User: The target is the bacterial Immunity protein 53: MWIPISLKKLENLILSGELELEDELLNFWNLIKIEPRKWQEEEYGDEGGGFWVVAIFGNEVIYYNDIEDGFNISEYKTYGQIREYHCSQSELNWTVIGLYERIKIKN

The starting antibody Fv, numbered sequentially along each chain, is: VH: QVQLVQSGAEVKKPGASVKVSCKAFGYTFTDYFMHWVRQAPGQGLEWVGWIKPKNGRTRYAQKFQGRVTMTRDTSISTAYMELSRLRSDDTAVYYCARWERGGFDPFDSWGQGTMVTVSS VL: DIQMTQSPSSVSASVGDRVTIACQASQYIYFSLNWYQQRPGKAPQLLIYAASKLQSGVPSRFSGSGSGTDFTLTINSLQPEDFATYYCQQPNSYPLTFGGGTKLEIK

The predicted pose of the binder on its target:
């Protein structure tokens, strides 16, 4: 069993990532961010009460993987259920940039 | 300065087991995950799994689940990989590699490799 | 599993040439892409992490680019010591996977 990150520590990690965002990336982040909310993740996350989701865009979410200590992206079909366990230790700003670039490529 | 030193070459028969060691120098052994990656002669690289030295937790590629056991001895900064029920297609060089967990998670240091040959 | 496809499988070039090696992931991996150099008879060595960041001690003639699924390693002004096999690798999802390799031969 792993120990979940505190909301205060998570909010500090979010702030750190936000400070690295400017212009259209910051605007994008402000559009997609949510108040952090625990979502279920069946493979490992539920052992610690789920993972914190910090942003939603379309059928994708940005979540913090407390096991791996990094922000990751997952598609979802059901609100509240993370479908994809990823193990990256990315900081939030890099995760936001990655999602933004994906959207640019689709359009 | 960071150095990973592996045990010597092994020749085994099918059905046997092999245990390869990897001794770490120049850093705090318990601060980094240790991976094992293998390379069959003339082939590419294949991830076997990792061990977290601090607590002994492991994760194995599904292909090796049930045949591989990774352990460590923190008092001598040494990681071990044991592969059982050896087959001829397990013939490979086995590398240990340190996983830098501070961003995008590269293998930033590698051992020299241990050749394991499985032949009848 | 995320498959990593490299192209070409081999390339011959002269000292001073510019060489480009491609790597494609079967799933979107954002910036989670590492490059390794393996000289004959030696262990792999890290060249580039996070798609574009040079490891300490790596000559500036090496560069990486790309995000998402398509990545490129570029060697500007090829040197004799660059004769090696190059592997891309994703650390985004288990199992961790490598590309099939690109063998660079110096004419």
């Amino acid at each position: 069993m792993w120990i979940p990150i505190s909301l205060k520590k998570l909010e500090n990690l979010i702030l750190s990532g936000e400070l690295e965002l400017e212009d259209e990336l910051l605007n994008f982040w402000n559009l997609i961010k949510i108040e952090p909310r625990k979502w279920q993740e069946e493979e490992y996350g539920d052992e610690g009460g789920g993972f914190w989701v910090v942003a939603i865009f379309g059928n994708e979410v940005i979540y913090y993987n407390d096991i791996e200590d990094g922000f990751n992206i997952s598609e979802y079909k059901t609100y509240g259920q993370i479908r994809e366990y990823h193990c990256s230790q990315s900081e939030l700003n890099w995760t936001v940039i990655g999602l933004y670039e994906r959207i640019k490529i689709k359009n | 300065q960071v150095q990973l030193v592996q045990s010597g070459a092994e020749v085994k028969k099918p059905g046997a087991s092999v245990k390869v060691s990897c001794k770490a120098f120049g850093y705090t052994f318990t601060d980094y995950f240790m991976h094992w990656v293998r390379q069959a002669p003339g082939q590419g690289l294949e991830w076997v799994g990792w061990i977290k030295p601090k607590n002994g937790r492991t994760r194995y590629a599904q292909k090796f689940q049930g045949r591989v056991t990774m352990t460590r001895d923190t008092s001598i900064s040494t990681a071990y990989m044991e592969l059982s029920r050896l087959r001829s297609d397990d013939t490979a060089v086995y590398y240990c590699a340190r996983w830098e967990r501070g961003g995008f998670d590269p293998f930033d240091s590698w051992g020299q490799g241990t050749m394991v040959t499985v032949s009848s | 599993d995320i498959q990593m496809t490299q192209s070409p499988s081999s390339v011959s070039a002269s000292v001073g040439d510019r060489v480009t090696i491609a790597c494609q992931a079967s799933q979107y991996i954002y910036f989670s892409l590492n490059w390794y150099q393996q000289r004959p008879g030696k262990a792999p060595q890290l060249l580039i992490y996070a798609a574009s960041k040079l490891q300490s001690g790596v000559p500036s003639r090496f560069s990486g680019s790309g995000s998402g699924t398509d990545f490129t390693l570029t060697i500007n002004s090829l040197q004799p010591e660059d004769f090696a096999t190059y592997y891309c690798q994703q650390p985004n999802s288990y199992p961790l996977t490598f590309g099939g390799g690109t063998k660079l031969e110096i004419k």

Advisor: All structures and binding outcomes here are computational predictions, not assay results.

User: The first step is light-chain N92L with Y94S. What happens?

Advisor: Light-chain Asn92 hydrogen-bonds to target His86 and, backbone to backbone, to Cys87. Light-chain Tyr94 hydrogen-bonds to target Glu68 and rests against Cys87. The pair is predicted to weaken binding greatly. No reliable pose emerges, so neither edit can be singled out, and the starting sequence remains the working design.

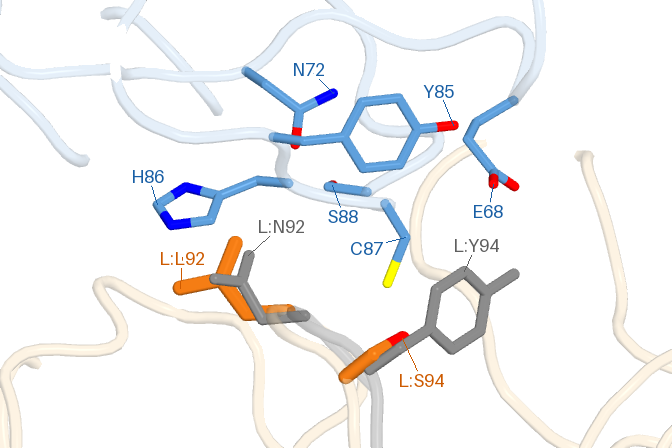
Light-chain N92L and Y94S near target Glu68, His86 and Cys87, with old side chains gray, new ones orange and target residues blue. In every panel, a dashed line is a polar contact in that particular model; the text follows the consensus of the predictions, so the two can differ.

User: What about light-chain Y30L with Y94I?

Advisor: Light-chain Tyr30 lies against target Ile73, Gly98 and Arg102, while light-chain Tyr94 meets target Glu68 and Cys87. The modelled interaction gets much weaker, and both edits are dropped. Losing both rings may remove too much contact surface, but the pose is too uncertain to tell.

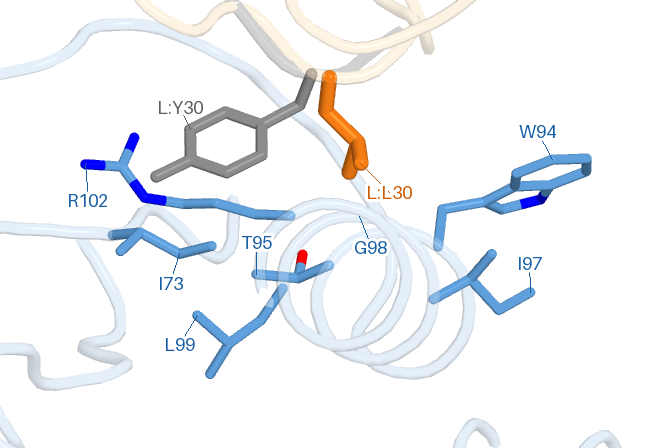
Light-chain Y30L laid onto the earlier pose, near target Ile73, Gly98 and Arg102.

User: And heavy-chain W99R?

Advisor: Heavy-chain Trp99, in CDR-H3, has no steady target contact. This edit is predicted to improve binding greatly and enters the working design. Arg99 hydrogen-bonds to the backbone of target Cys87 and lies against Gln89. The pose shifts, bringing heavy-chain Phe33 against target Glu68, Asp69 and Gln89, while light-chain Tyr28 and Tyr30 give up some packing. Arginine probably offers the reach and hydrogen-bond donors to engage that backbone, and its charge may suit the acidic neighborhood.

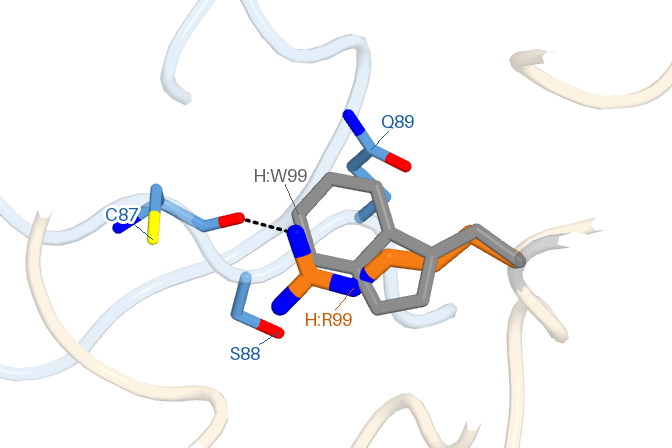
Heavy-chain W99R near target Cys87, Ser88 and Gln89, with the old binder laid onto the new pose.

User: What does heavy-chain E100P do?

Advisor: Heavy-chain Glu100 makes no lasting contact with the target. The variant is inferior by the score, so glutamate stays. Proline only grazes target Gln89, and heavy-chain Arg101 loses its hydrogen bond to the backbone of target Asp69. Packing against target Gly98 and Ile105 also falls away. Proline's constrained backbone may bend the loop and displace its neighbors.

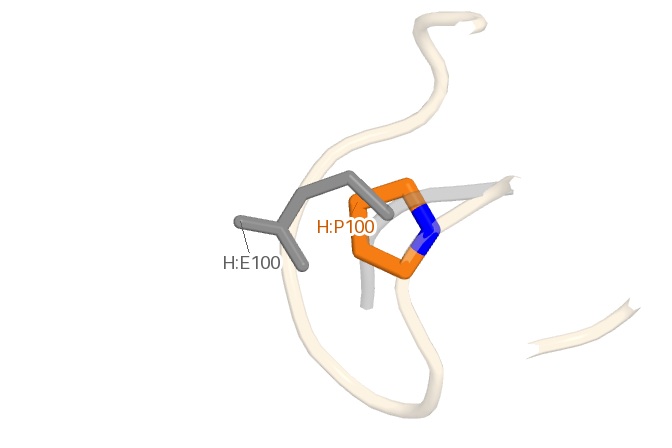
Heavy-chain E100P, with the old binder laid onto the new pose.

User: How does heavy-chain P106G fare?

Advisor: Heavy-chain Pro106 has no consistent partner on the target. Predicted binding is essentially unchanged, and the working design keeps proline. Glycine finds no partner either, which suggests that the interface depends little on this ring.

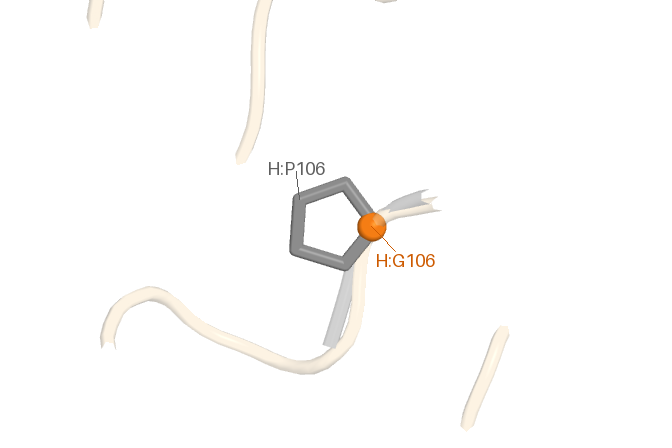
The site of heavy-chain P106G.

User: The next step pairs heavy-chain H35Y with R99F. What follows?

Advisor: Heavy-chain His35 brushes target Gln89, while heavy-chain Arg99 lies against that residue and bonds to the target's Cys87 backbone. Together the edits are predicted to impair binding severely, and neither is kept. Tyr35 still only brushes target Gln89, and Phe99 rests against it without the backbone bond. The pose shifts, and heavy-chain Phe33 leaves target Asp69 and Gln89. Phenylalanine's lack of a side-chain donor is a plausible cause, though the bulkier Tyr35 could contribute.

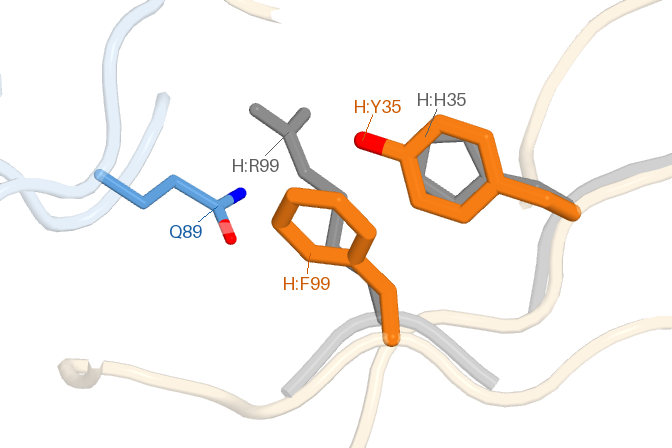
Heavy-chain R99F and H35Y near target Gln89, with the old binder laid onto the new pose.

User: What about heavy-chain R99W with light-chain Y94E?

Advisor: The arginine engages target Cys87 and Gln89, and the tyrosine engages target Glu68 and Cys87. By the score, this variant is far inferior to the working design and is set aside. Heavy-chain Trp99 contacts target Gln89 but lacks the backbone bond. Light-chain Glu94 still touches target Cys87, but puts a negative charge beside Glu68. Both repulsion and the missing bond may matter.

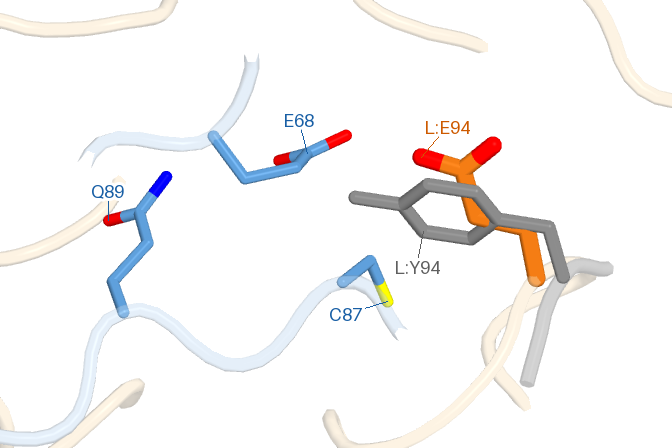
Light-chain Y94E near target Glu68, Cys87 and Gln89.

User: And heavy-chain K52I with G102D?

Advisor: Heavy-chain Lys52, in CDR-H2, forms a salt bridge with target Asp69, and heavy-chain Gly102 lightly touches target Ser90 and Trp94. The modelled interaction becomes far weaker, so the pair is discarded. Neither new residue holds a target contact. The pose shifts, and heavy-chain Arg59 trades its salt bridge with target Glu68 for one with Glu43. Removing a positive charge while adding a negative one probably suits this acidic patch poorly, although losing glycine's flexibility could also count.

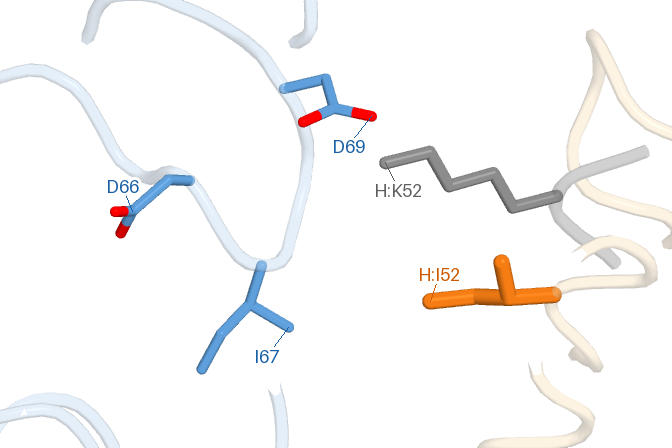
Heavy-chain K52I near target Asp66, Ile67 and Asp69.

User: What happens with light-chain P91V?

Advisor: Light-chain Pro91, in CDR-L3, just reaches target Cys87. The edit is predicted to weaken binding and is not carried forward. Valine's contact is equally faint, so the local picture explains little. Elsewhere the light chain gains packing, but heavy-chain Arg101 loses its bonds to the backbone of target Asp69 and Glu91. Proline may help set how the neighboring loops sit together.

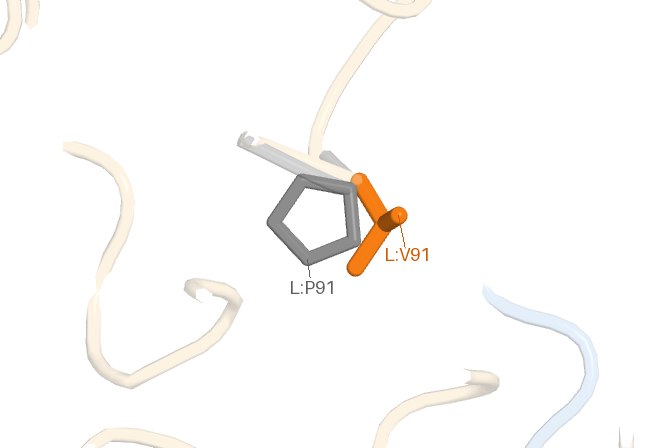
The site of light-chain P91V.

User: How about heavy-chain R101H?

Advisor: Heavy-chain Arg101 hydrogen-bonds to the backbone of target Asp69, and its own backbone bonds to target Ser90 and Glu91. Histidine is predicted to impair binding greatly, so arginine stays. His101 rests against target Gln89 with none of those bonds, and heavy-chain Phe33 and Phe104 lose some packing. The shorter, mostly neutral side chain probably cannot span the same gap, letting the loop settle differently.

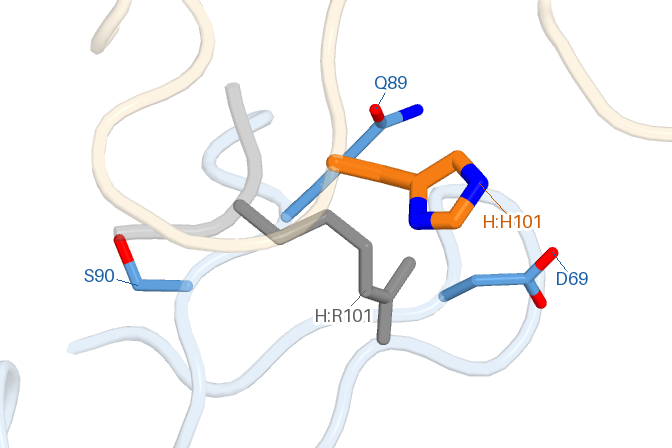
Heavy-chain R101H near target Asp69, Gln89 and Ser90.

User: What does light-chain Y94L do?

Advisor: Light-chain Tyr94 hydrogen-bonds to target Glu68 and lies against both it and Cys87. The modelled interaction stays about as strong, and the working design retains tyrosine. Leucine preserves the contact with target Cys87, while heavy-chain Trp50 picks up a hydrogen bond to target Glu68, perhaps compensating. The tyrosine hydroxyl therefore seems dispensable in this design.

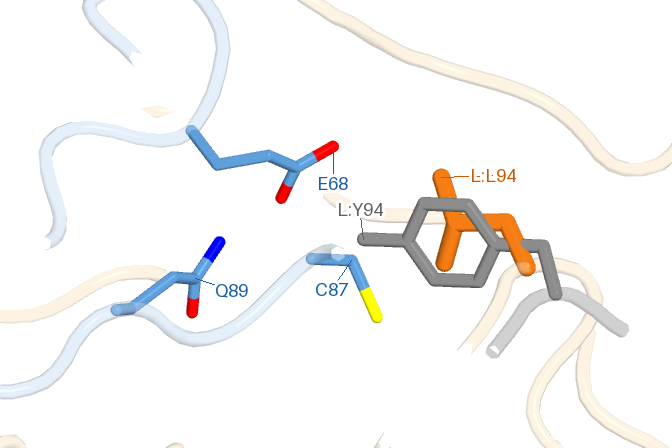
Light-chain Y94L near target Glu68, Cys87 and Gln89.

User: The next step is heavy-chain F33H with D105L. How does it fare?

Advisor: Heavy-chain Phe33, in CDR-H1, lies across target Glu68, Asp69 and Gln89. Heavy-chain Asp105 hydrogen-bonds to target Ser88 and Ser90 and to the backbone of Gln89 and Ser90. The result is far inferior by the score and is dropped. There is no dependable pose to inspect. Leucine's side chain cannot hydrogen-bond to that polar stretch, which may be the trouble, but histidine may also replace phenylalanine poorly.

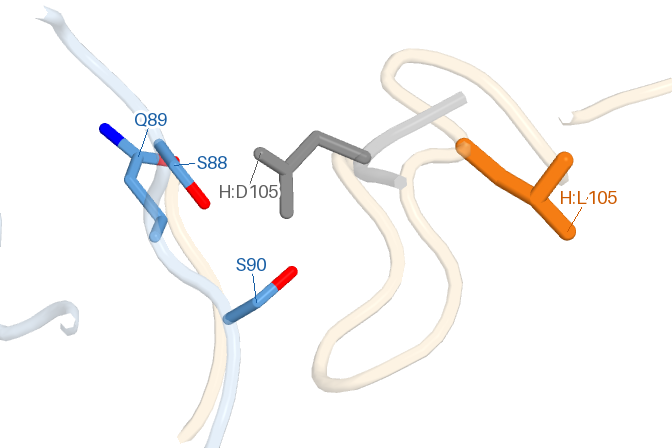
Heavy-chain D105L laid onto the earlier pose, near target Ser88, Gln89 and Ser90.

User: And heavy-chain F33K with R57L?

Advisor: Heavy-chain Phe33 covers target Glu68, Asp69 and Gln89, while heavy-chain Arg57 bonds to the backbone of target Met1 and leans on Trp2. The modelled interaction gets weaker, leaving the working design unchanged. Lys33 forms a salt bridge with target Glu68, and Leu57 only skims target Ile67. The new charge pair apparently does not make up for the lost packing and backbone bonds, though each edit's share is unknown.

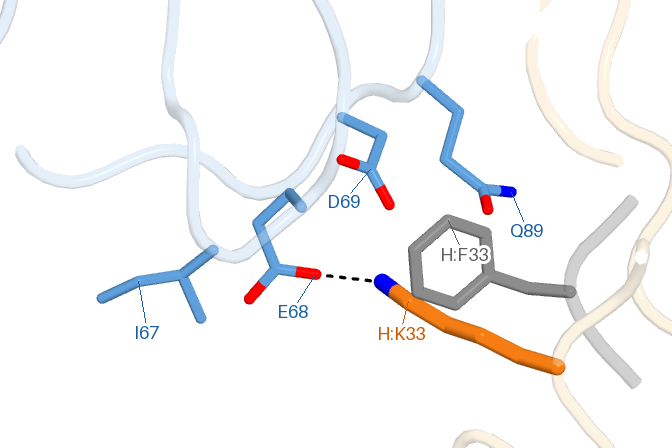
Heavy-chain F33K near target Ile67, Glu68, Asp69 and Gln89.

User: What about heavy-chain D105S with light-chain S32D?

Advisor: Heavy-chain Asp105 bonds along target Ser88 to Ser90, whereas light-chain Ser32, in CDR-L1, has no steady partner. The pair is predicted to strengthen binding, and both edits join the working design. Ser105 fits against target Ser88 and Gln89, bonds to the Gln89 backbone, and uses its own backbone to bond to Ser90. Light-chain Asp32 forms a salt bridge with target Arg102. The gain may come from adding that bridge while keeping a small polar residue beside the target loop, but neither edit is tested alone.

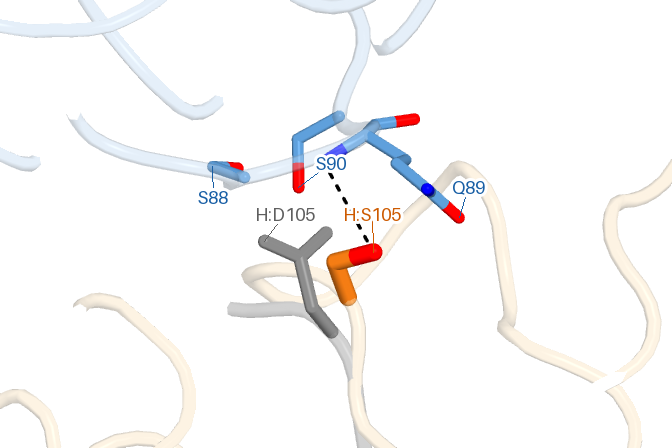
Heavy-chain D105S near target Ser88, Gln89 and Ser90.

User: What does heavy-chain R99W do in this design?

Advisor: Heavy-chain Arg99 still bonds to the backbone of target Cys87 and lies against Gln89. The edit is predicted to weaken binding sharply, so arginine is retained. Tryptophan makes only glancing contact with target Glu68, Cys87 and Gln89, and heavy-chain Phe33 and Trp50 lose some packing. With no accompanying edit, this supports the inference that arginine anchors the pose.

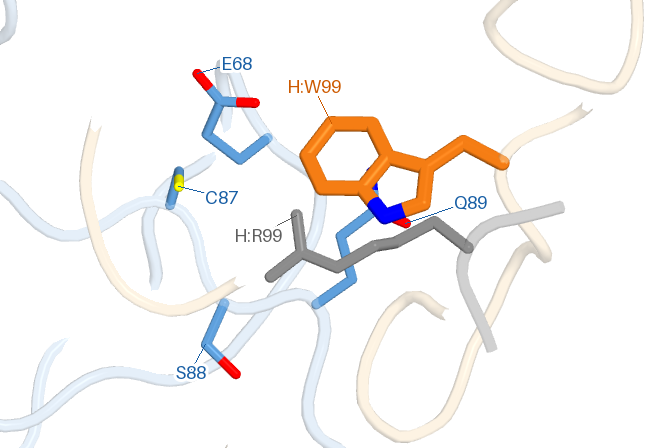
Heavy-chain R99W near target Glu68, Cys87, Ser88 and Gln89.

User: Which design comes out best overall?

Advisor: It carries heavy-chain W99R and D105S with light-chain S32D. It is far superior to the start by the score, and its interface is confidently predicted. Its sequence is: VH: QVQLVQSGAEVKKPGASVKVSCKAFGYTFTDYFMHWVRQAPGQGLEWVGWIKPKNGRTRYAQKFQGRVTMTRDTSISTAYMELSRLRSDDTAVYYCARRERGGFSPFDSWGQGTMVTVSS VL: DIQMTQSPSSVSASVGDRVTIACQASQYIYFDLNWYQQRPGKAPQLLIYAASKLQSGVPSRFSGSGSGTDFTLTINSLQPEDFATYYCQQPNSYPLTFGGGTKLEIK

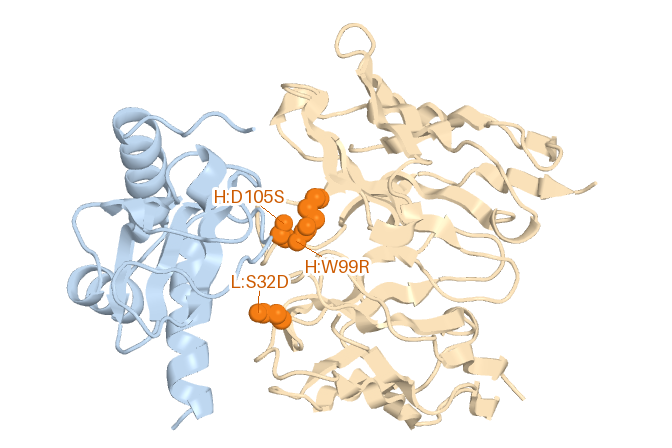
The whole final complex, with the target pale blue, the binder pale orange and side chains that differ from the start as orange spheres.

User: What does this target want from a binder?

Advisor: The predictions favor hydrogen bonds along the target loop from Cys87 to Glu91, especially to its backbone. The clearest preferences are for heavy-chain Arg99, which reaches target Cys87, and heavy-chain Arg101, whose backbone pairs with that of target Glu91. A small polar residue fits at heavy-chain 105, and light-chain Asn92 adds backbone pairing with target Cys87.

On either side, they favor matching charges and aromatic packing, though this evidence comes from paired edits and modelled contacts. Heavy-chain Lys52 meets target Asp69, and light-chain Asp32 meets target Arg102. Heavy-chain Phe33 and Trp50 cover the target loop around Glu68, while heavy-chain Phe104 and light-chain Tyr30 and Phe31 line the target's helical surface from Trp94 to Lys106. Light-chain 94 accepts tyrosine or leucine.

The predictions disfavor aromatic residues at heavy-chain 99 and histidine at 101. Paired edits also caution against an acid beside target Glu68, or an aliphatic residue at heavy-chain 52 or 105. Even positions with little target contact need care, since proline at heavy-chain 100 and valine at light-chain 91 are each predicted to impair binding, probably by altering how the loops meet the target.